The target is the phosphohistidine phosphatase SixA from Legionellaceae. Its binding site here is made mostly of loops, with two histidines, a nonpolar patch and several charged side chains. The binder is a helical minibinder of 72 residues.

Target sequence: MKIYLVQHGESLDKEMDPQQSLSPKGINDIEKLGQYLDHNKTEIDHIFHSGKRRAEQSASILASHFSSLMESEIHPGLNPLDDVNPIVSEINQQQKDIMLVGHMPFLGKLVSKLVVLDEEKSLVAFVPGTITCLERTDAGKWQINWIRRPDK

Starting binder: SERARILSFRQFLEELLEYFESGEFDEEELRAYLAKLAAKAAEGGEERLQRILEEFRRRIDRVAAERARAAQ

In silico complex, binder last:
Amino acid sequence: MKIYLVQHGESLDKEMDPQQSLSPKGINDIEKLGQYLDHNKTEIDHIFHSGKRRAEQSASILASHFSSLMESEIHPGLNPLDDVNPIVSEINQQQKDIMLVGHMPFLGKLVSKLVVLDEEKSLVAFVPGTITCLERTDAGKWQINWIRRPDK
Amino acid sequence: SERARILSFRQFLEELLEYFESGEFDEEELRAYLAKLAAKAAEGGEERLQRILEEFRRRIDRVAAERARAAQ
């Protein structure tokens, strides 16, 4: 069982865009990530996002690389400052390969809670457009499978 | 050790400020989150963490005041 944790692409400042849509670089980085996942024949069952514009846009771009019928879904509890424990419980109670498109510090805490059971440890240096693949072993333990960060 | 824990907490707050300044969350969300951390510190009798959180809250007050003056 694998899960994919994506920090949204780079977004515009609120002064330039109150909705903080993805910047041109953010769009390009997420498109390259989608191409990479498609080229590697990555399979996922669902794509969830926080509902913030930058996460929704990132999830939509990624979904287009999997299937013409793949759609991303808003999921509660993925905001930057949300408690990770409800999401940890959901992840541990299901067997589907899912992608979560969200934010720091939430994603960093989620990785650390799953892998070393301590959300206060720092394991992955996320930047906008980073993906971390976690894999659950047969023993039920989570491991970092791989990390991909955008260029530059 | 207690020193390492305090240093890690200070580092976390510095990162939190960076995310706030980048626009990942707004002031209302940040203040609600800090209130939750302060409540947990108070429940645990963690006086040093409580002082660190109050110092950080004052930094947020100063940042907000500077933004208000810059908007005039």
């Amino acid at each position: 069982m694998k899960i994919y944790l994506v920090q949204h692409g780079e977004s515009l400042d609120k002064e330039m865009d109150p909705q903080q849509s993805l910047s041109p670089k953010g769009i390009n980085d997420i498109e390259k990530l989608g191409q990479y996942l498609d080229h590697n024949k990555t399979e996922i069952d669902h794509i969830f996002h926080s509902g913030k514009r930058r996460a929704e846009q990132s999830a939509s771009i990624l979904a287009s690389h999997f299937s013409s019928l793949m759609e991303s879904e808003i999921h509660p509890g993925l905001n930057p400052l949300d408690d990770v424990n409800p999401i940890v419980s959901e992840i541990n109670q299901q067997q589907k390969d899912i992608m979560l498109v969200g934010h720091m510090p939430f994603l960093g805490k989620l990785v650390s809670k799953l892998v070393v059971l301590d959300e206060e440890k720092s394991l992955v240096a996320f930047v906008p457009g980073t993906i971390t693949c976690l894999e659950r072993t047969d023993a039920g333990k989570w491991q970092i499978n791989w990390i991909r960060r955008p260029d530059k | 050790s207690e020193r390492a824990r305090i240093l890690s907490f200070r580092q976390f707050l510095e990162e939190l400020l960076e995310y706030f300044e980048s626009g990942e969350f707004d002031e209302e969300e940040l203040r609600a989150y800090l209130a939750k951390l302060a409540a947990k510190a108070a429940e645990g009798g963690e006086e040093r963490l409580q002082r660190i959180l109050e110092e950080f809250r004052r930094r947020i007050d100063r940042v907000a005041a500077e933004r208000a003056r810059a908007a005039q």

Nothing here has been measured; every structure and outcome is a computed prediction. Each set of swaps is made on, and compared with, the working design, meaning the best binder so far.

## Design 1

In the binder's loop, Glu24 hydrogen-bonds to target His8 and His103 and forms a salt bridge with Arg54, while Phe25 rests on target Pro80 and Leu81. Binder Glu29, in helix 2, pairs with target Lys52. Would E24R/F25L/E29Y be a step backward?

Result: Yes, predicted binding worsens greatly, and no reliable pose emerges. Arginine may be repelled by target Arg54, though any of the three swaps could contribute.

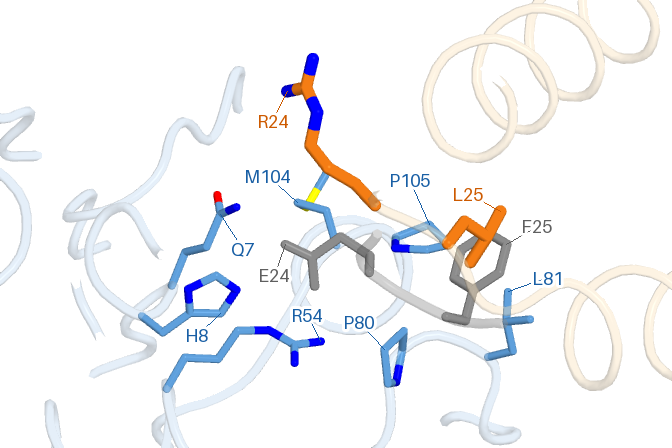
E24R and F25L overlaid on the earlier pose near target His8, Arg54 and Leu81, with old side chains gray, new ones orange and target residues blue. Each close-up shows one of several predicted models, with close polar atoms joined by dashes; only those that persist from model to model count as bonds in the text.

## Design 2

Binder Ile6, in helix 1, makes no lasting contact with the target. Does binding get worse or better with I6V?

Result: Neither, by prediction. Valine also stays clear of the target, so the missing carbon probably matters little. The swap is not kept.

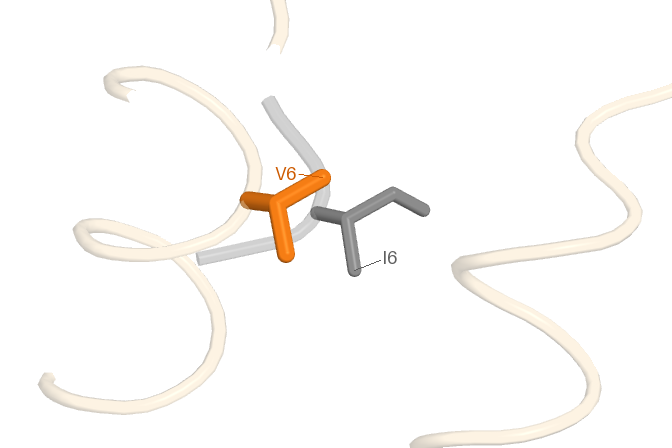
I6V, with no target residue near enough to draw.

## Design 3

Binder Glu24 engages the target's histidines and Arg54, Phe25 covers target Pro80 and Leu81, and their loop neighbor Asp26 grazes target Lys14. Can E24D/F25R/D26K be made without losing binding?

Result: No, binding is expected to drop sharply. The binder cannot be placed with confidence, so contacts cannot show which swap is responsible.

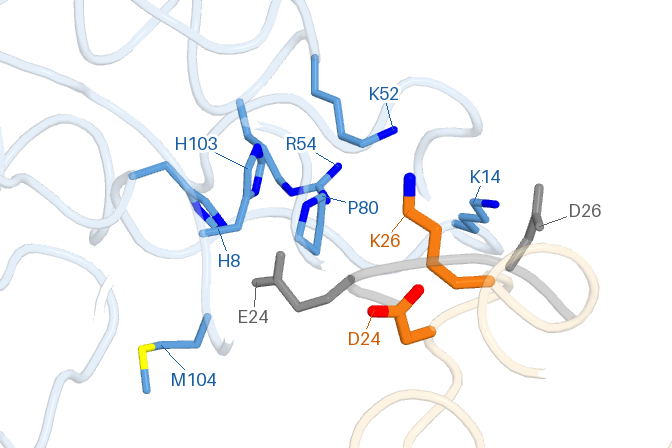
E24D and D26K overlaid on the earlier pose near target His8, Lys14 and Arg54.

## Design 4

E24D alone shortens the binder side chain that meets target His8, His103 and Arg54. Would it set the binder back?

Result: Yes, modelled binding is far worse, with no dependable pose. Aspartate keeps the charge but is one methylene shorter, which suggests that the carboxylate needs glutamate's reach to meet its partners.

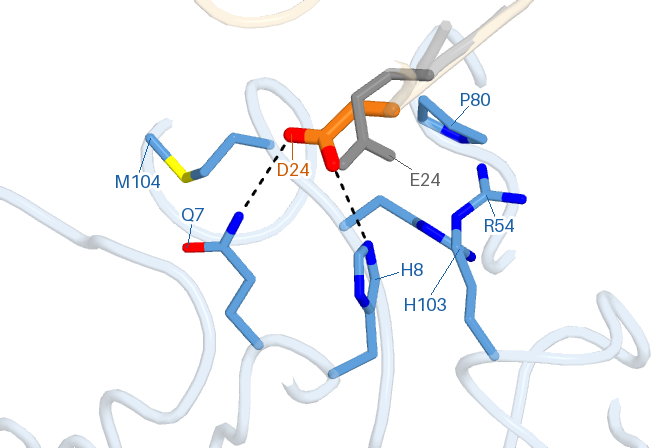
E24D beside target His8, Arg54 and His103.

## Design 5

The ring of binder Phe25 lies against target Pro80 and Leu81. Is binding worse or better with F25M?

Result: Much worse, the prediction says. Methionine touches only target Leu81. Binder Glu24 also loses its salt bridge to target Arg54, and binder Tyr33 its hydrogen bond to target Lys109. A flexible chain may brace the loop less well than a flat ring.

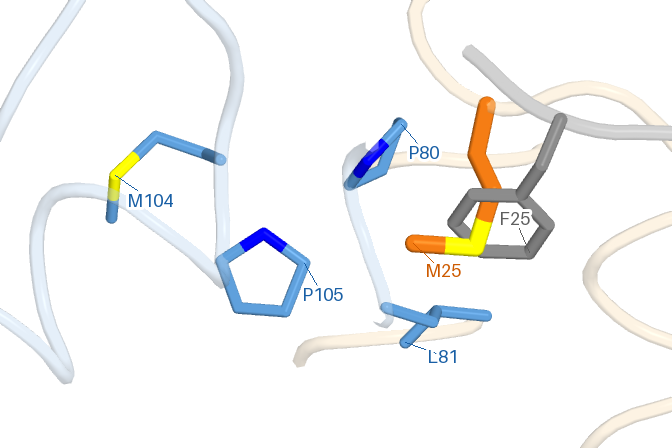
F25M beside target Pro80, Leu81, Met104 and Pro105.

## Design 6

Binder Glu29 forms a salt bridge from helix 2 to target Lys52. Can E29R be ordered without worry about binding?

Result: No, predicted binding falls steeply. The binder adopts a different pose, where Arg29 pairs with target Glu31 and hydrogen-bonds to Ser64 and His65. Reversing the charge may disfavor the original arrangement, and the new contacts apparently do not compensate.

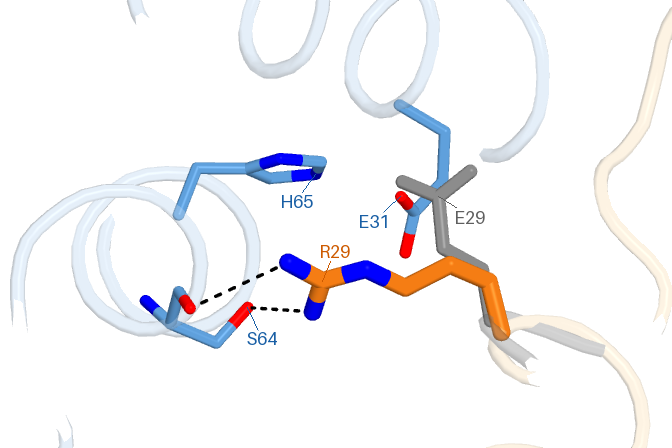
E29R near target Glu31, Ser64 and His65, with the old binder overlaid on the new pose.

## Design 7

F25Y adds a hydroxyl to the binder ring that sits on target Pro80 and Leu81. Would this be a step backward?

Result: No, the prediction is more like standing still. Tyrosine preserves both contacts, suggesting that the aromatic ring is what counts. The working design keeps phenylalanine.

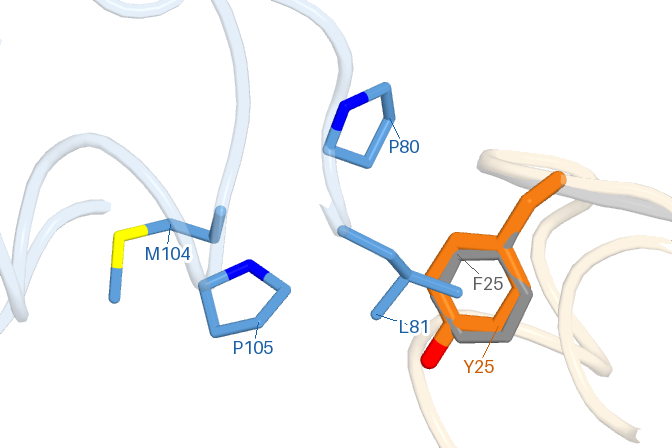
F25Y beside target Pro80, Leu81, Met104 and Pro105.

## Design 8

Asp26, in the binder's loop, only brushes target Lys14. Does D26E weaken or strengthen binding?

Result: Most likely neither, as modelled. The longer side chain forms a salt bridge with target Lys14, but the cost of shedding water may cancel the gain. The swap is not carried forward.

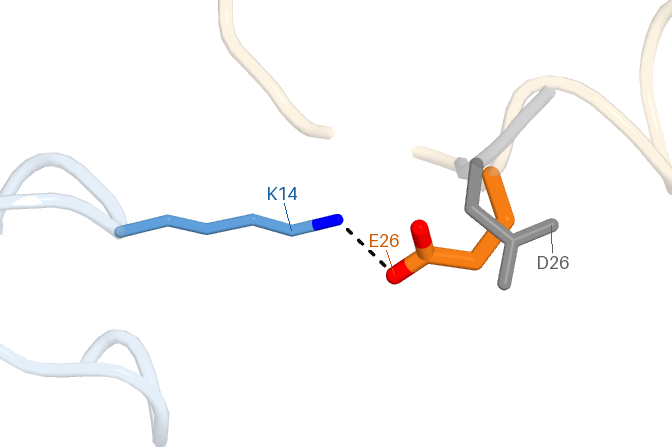
D26E beside target Lys14.

## Design 9

Binder Phe12, in helix 1, leans on target Lys109. In the binder's loop, Gly23 makes a backbone hydrogen bond to target Gln20, and Glu24 holds the target's histidines and Arg54. Can F12L/G23D/E24H be made without sacrificing binding?

Result: No, a large loss is predicted, and no convincing pose appears. Removing the Glu24 carboxylate is a plausible cause, though the other swaps may share the blame.

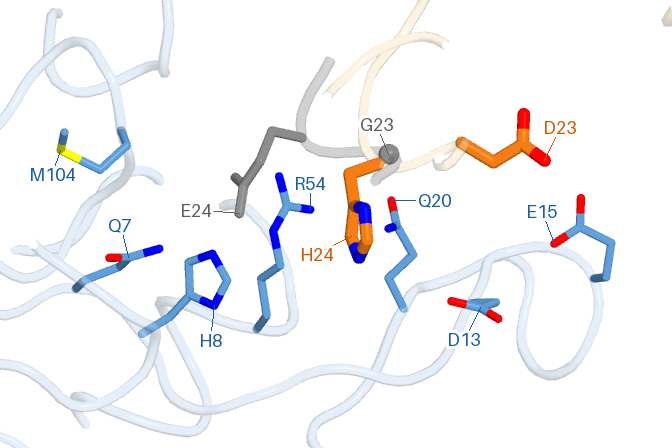
E24H and G23D overlaid on the earlier pose near target His8, Asp13, Gln20 and Arg54.

## Design 10

In binder helix 1, Tyr19 covers target Met104 and Pro105, while Ser8 and Glu21 have no regular partners. Would S8D/Y19N/E21L be a step backward?

Result: No, it is a predicted step forward, and it becomes the working design. Binder Asp8 forms a salt bridge with target Lys121, Asn19 retains contact with target Met104, and Leu21 has no stable target contact. Elsewhere, binder Phe9 now meets target Glu120 and binder Glu15 hydrogen-bonds to target Ser122, while binder Phe25 leaves target Pro80. Broader engagement of helix 1 may explain the gain, but no single swap can be credited.

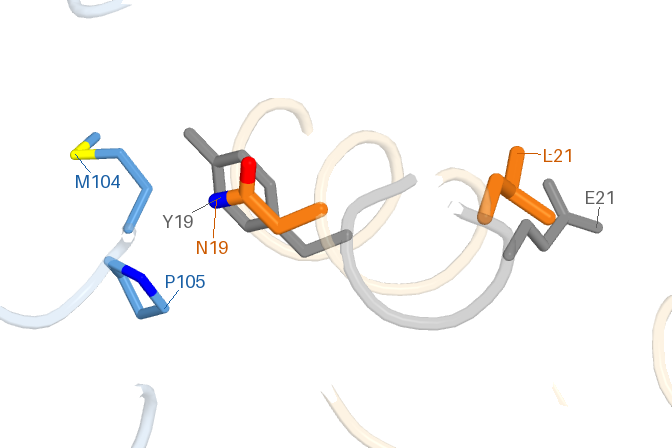
Y19N and E21L, with target Met104 and Pro105.

## Design 11

In the new working design, binder Glu29 merely skims target Leu81. Does binding get worse or better with E29I?

Result: Far worse, by prediction, with no trustworthy pose. The slight original contact does not explain this. Glutamate's charge may help at a distance, or branched isoleucine may disturb helix 2.

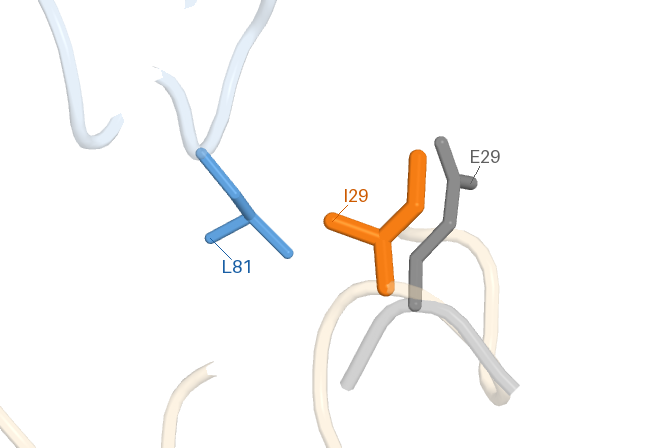
E29I overlaid on the earlier pose near target Leu81.

## Design 12

Binder Asn19, Gly23 and Phe25 contact target Met104, Gln20 and Leu81, respectively. Can N19L/G23D/F25A be ordered without risking binding?

Result: No, computed binding drops heavily. Binder Leu19 shifts to target Pro105, and Ala25 scarcely reaches target Pro80 and Leu81. Binder Asp23 keeps the backbone bond and touches target Lys14, but sits near the like-charged target Asp13.

Binder Asp26 and Glu29 gain salt bridges to target Lys52, while binder Asp8, Phe9 and Phe12 lose their partners. The missing ring and the charge repulsion could both contribute.

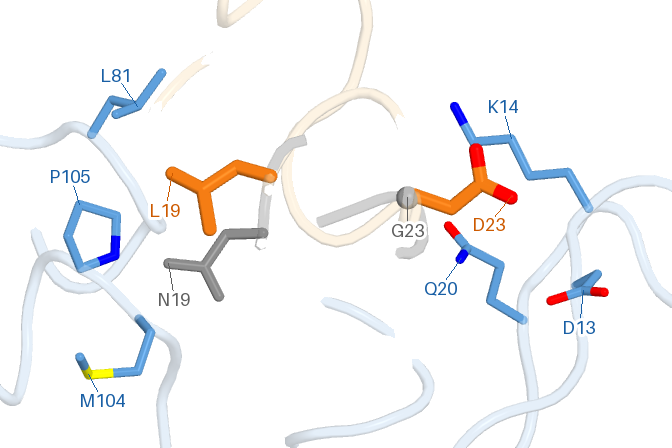
G23D and N19L near target Asp13, Lys14, Gln20 and Pro105.

## Design 13

Binder Phe12 rests on target Lys109, Glu24 nestles against target His8, His103 and Arg54, and Glu29 grazes target Leu81. Would F12Y/E24D/E29R lose ground?

Result: Yes, predicted binding is much poorer, and the pose is uncertain. E24D and E29R each hurt the starting binder alone, so this says little about F12Y.

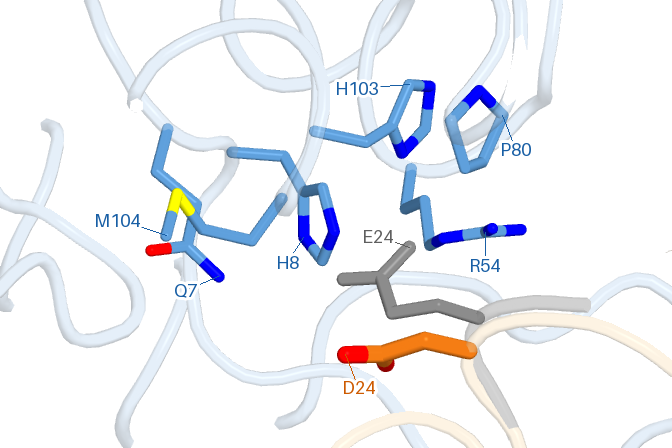
E24D overlaid on the earlier pose near target His8, Arg54 and His103.

## Design 14

Binder Tyr33, in helix 2, lies on target Leu81 and hydrogen-bonds to target Lys109. Is binding worse or better with Y33K?

Result: Much worse, as modelled. Lysine makes neither contact and brings a positive charge close to target Lys109. Binder Phe9 and Leu16 also part from target Glu120 and Pro105, respectively. Lost packing and repulsion probably loosen the interface together.

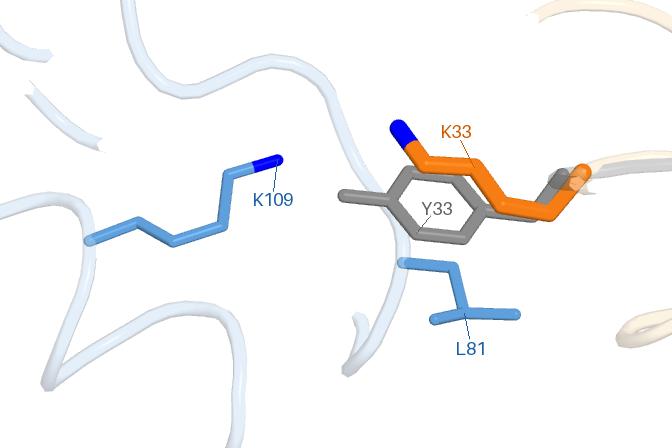
Y33K beside target Leu81 and Lys109.

## Design 15

Binder Glu24 holds the target's histidines and Arg54. In binder helix 2, Glu29 lightly touches target Leu81, and Leu37 has no consistent target contact. Can E24D/E29R/L37P be made without losing binding?

Result: No, a severe drop is expected, with no reliable placement. Two of these swaps are already unfavorable singly, and proline may also break the helix.

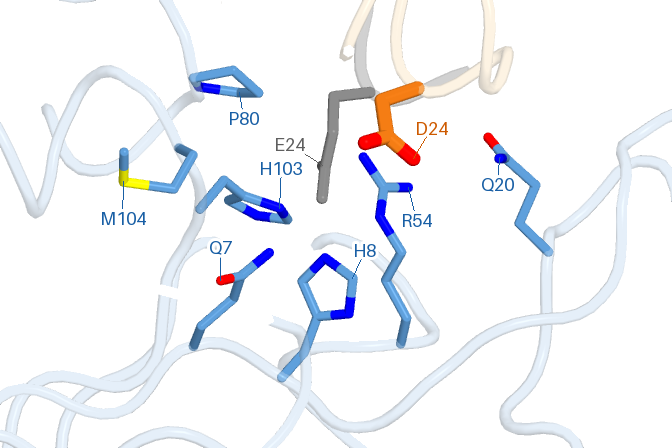
E24D overlaid on the earlier pose near target His8, Gln20, Arg54 and His103.

## Design 16

Binder Leu49, in helix 3, has no persistent contact with the target. Would L49K be a step backward?

Result: No, predicted binding improves, and the swap is kept. Binder Lys49 forms a salt bridge with target Glu120, although the bridge from binder Asp8 to target Lys121 disappears. The long, positive side chain probably helps by giving helix 3 its own hold on the target.

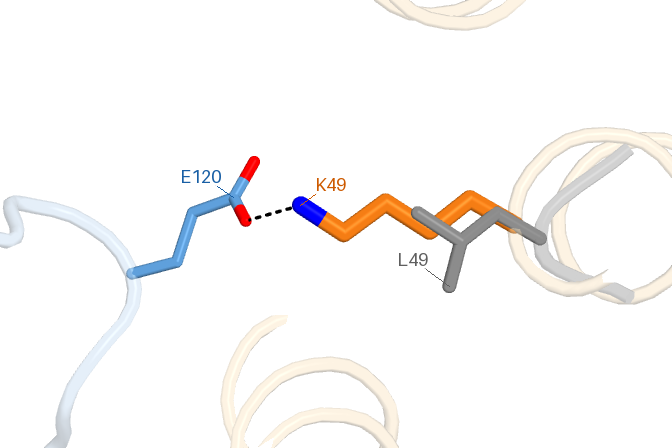
L49K beside target Glu120.

## What the predictions favor

Design 16 is the best overall. It carries S8D/Y19N/E21L/L49K, has a confidently modelled interface and is predicted to bind far better than the starting binder.

Final binder: SERARILDFRQFLEELLENFLSGEFDEEELRAYLAKLAAKAAEGGEERKQRILEEFRRRIDRVAAERARAAQ

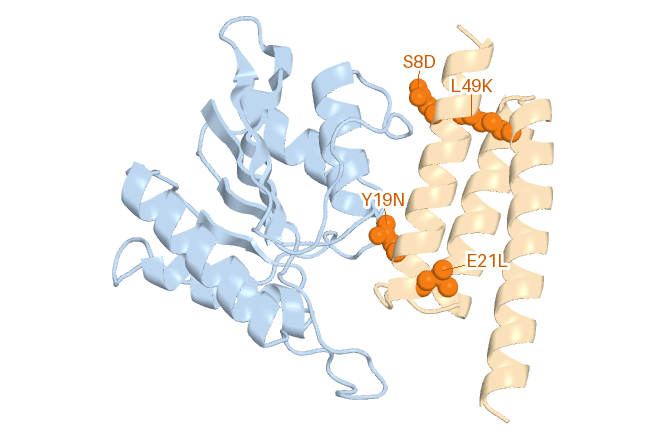
The whole final complex, with the target pale blue, the binder pale orange and side chains that differ from the start as orange spheres.

The predictions favor glutamate at binder position 24, with the charge and length to engage target His8, His103 and Arg54. Beside it, they favor an aromatic ring at 25, phenylalanine or tyrosine, against target Leu81. Binder Tyr33 suits both target Leu81 and Lys109, and Glu29 is worth retaining despite its sparse contacts.

Binder Phe12, Leu16 and Asn19 rest on target Lys109, Pro105 and Met104, respectively, and binder Gly23 bonds to target Gln20, though none is tested alone. At the target's Glu120 to Ser122 loop, the predictions favor lysine at binder position 49, alongside contacts from binder Phe9 and Glu15.

They argue against shortening binder Glu24, removing the ring at 25, putting arginine or isoleucine at 29, or setting a lysine at 33 next to target Lys109.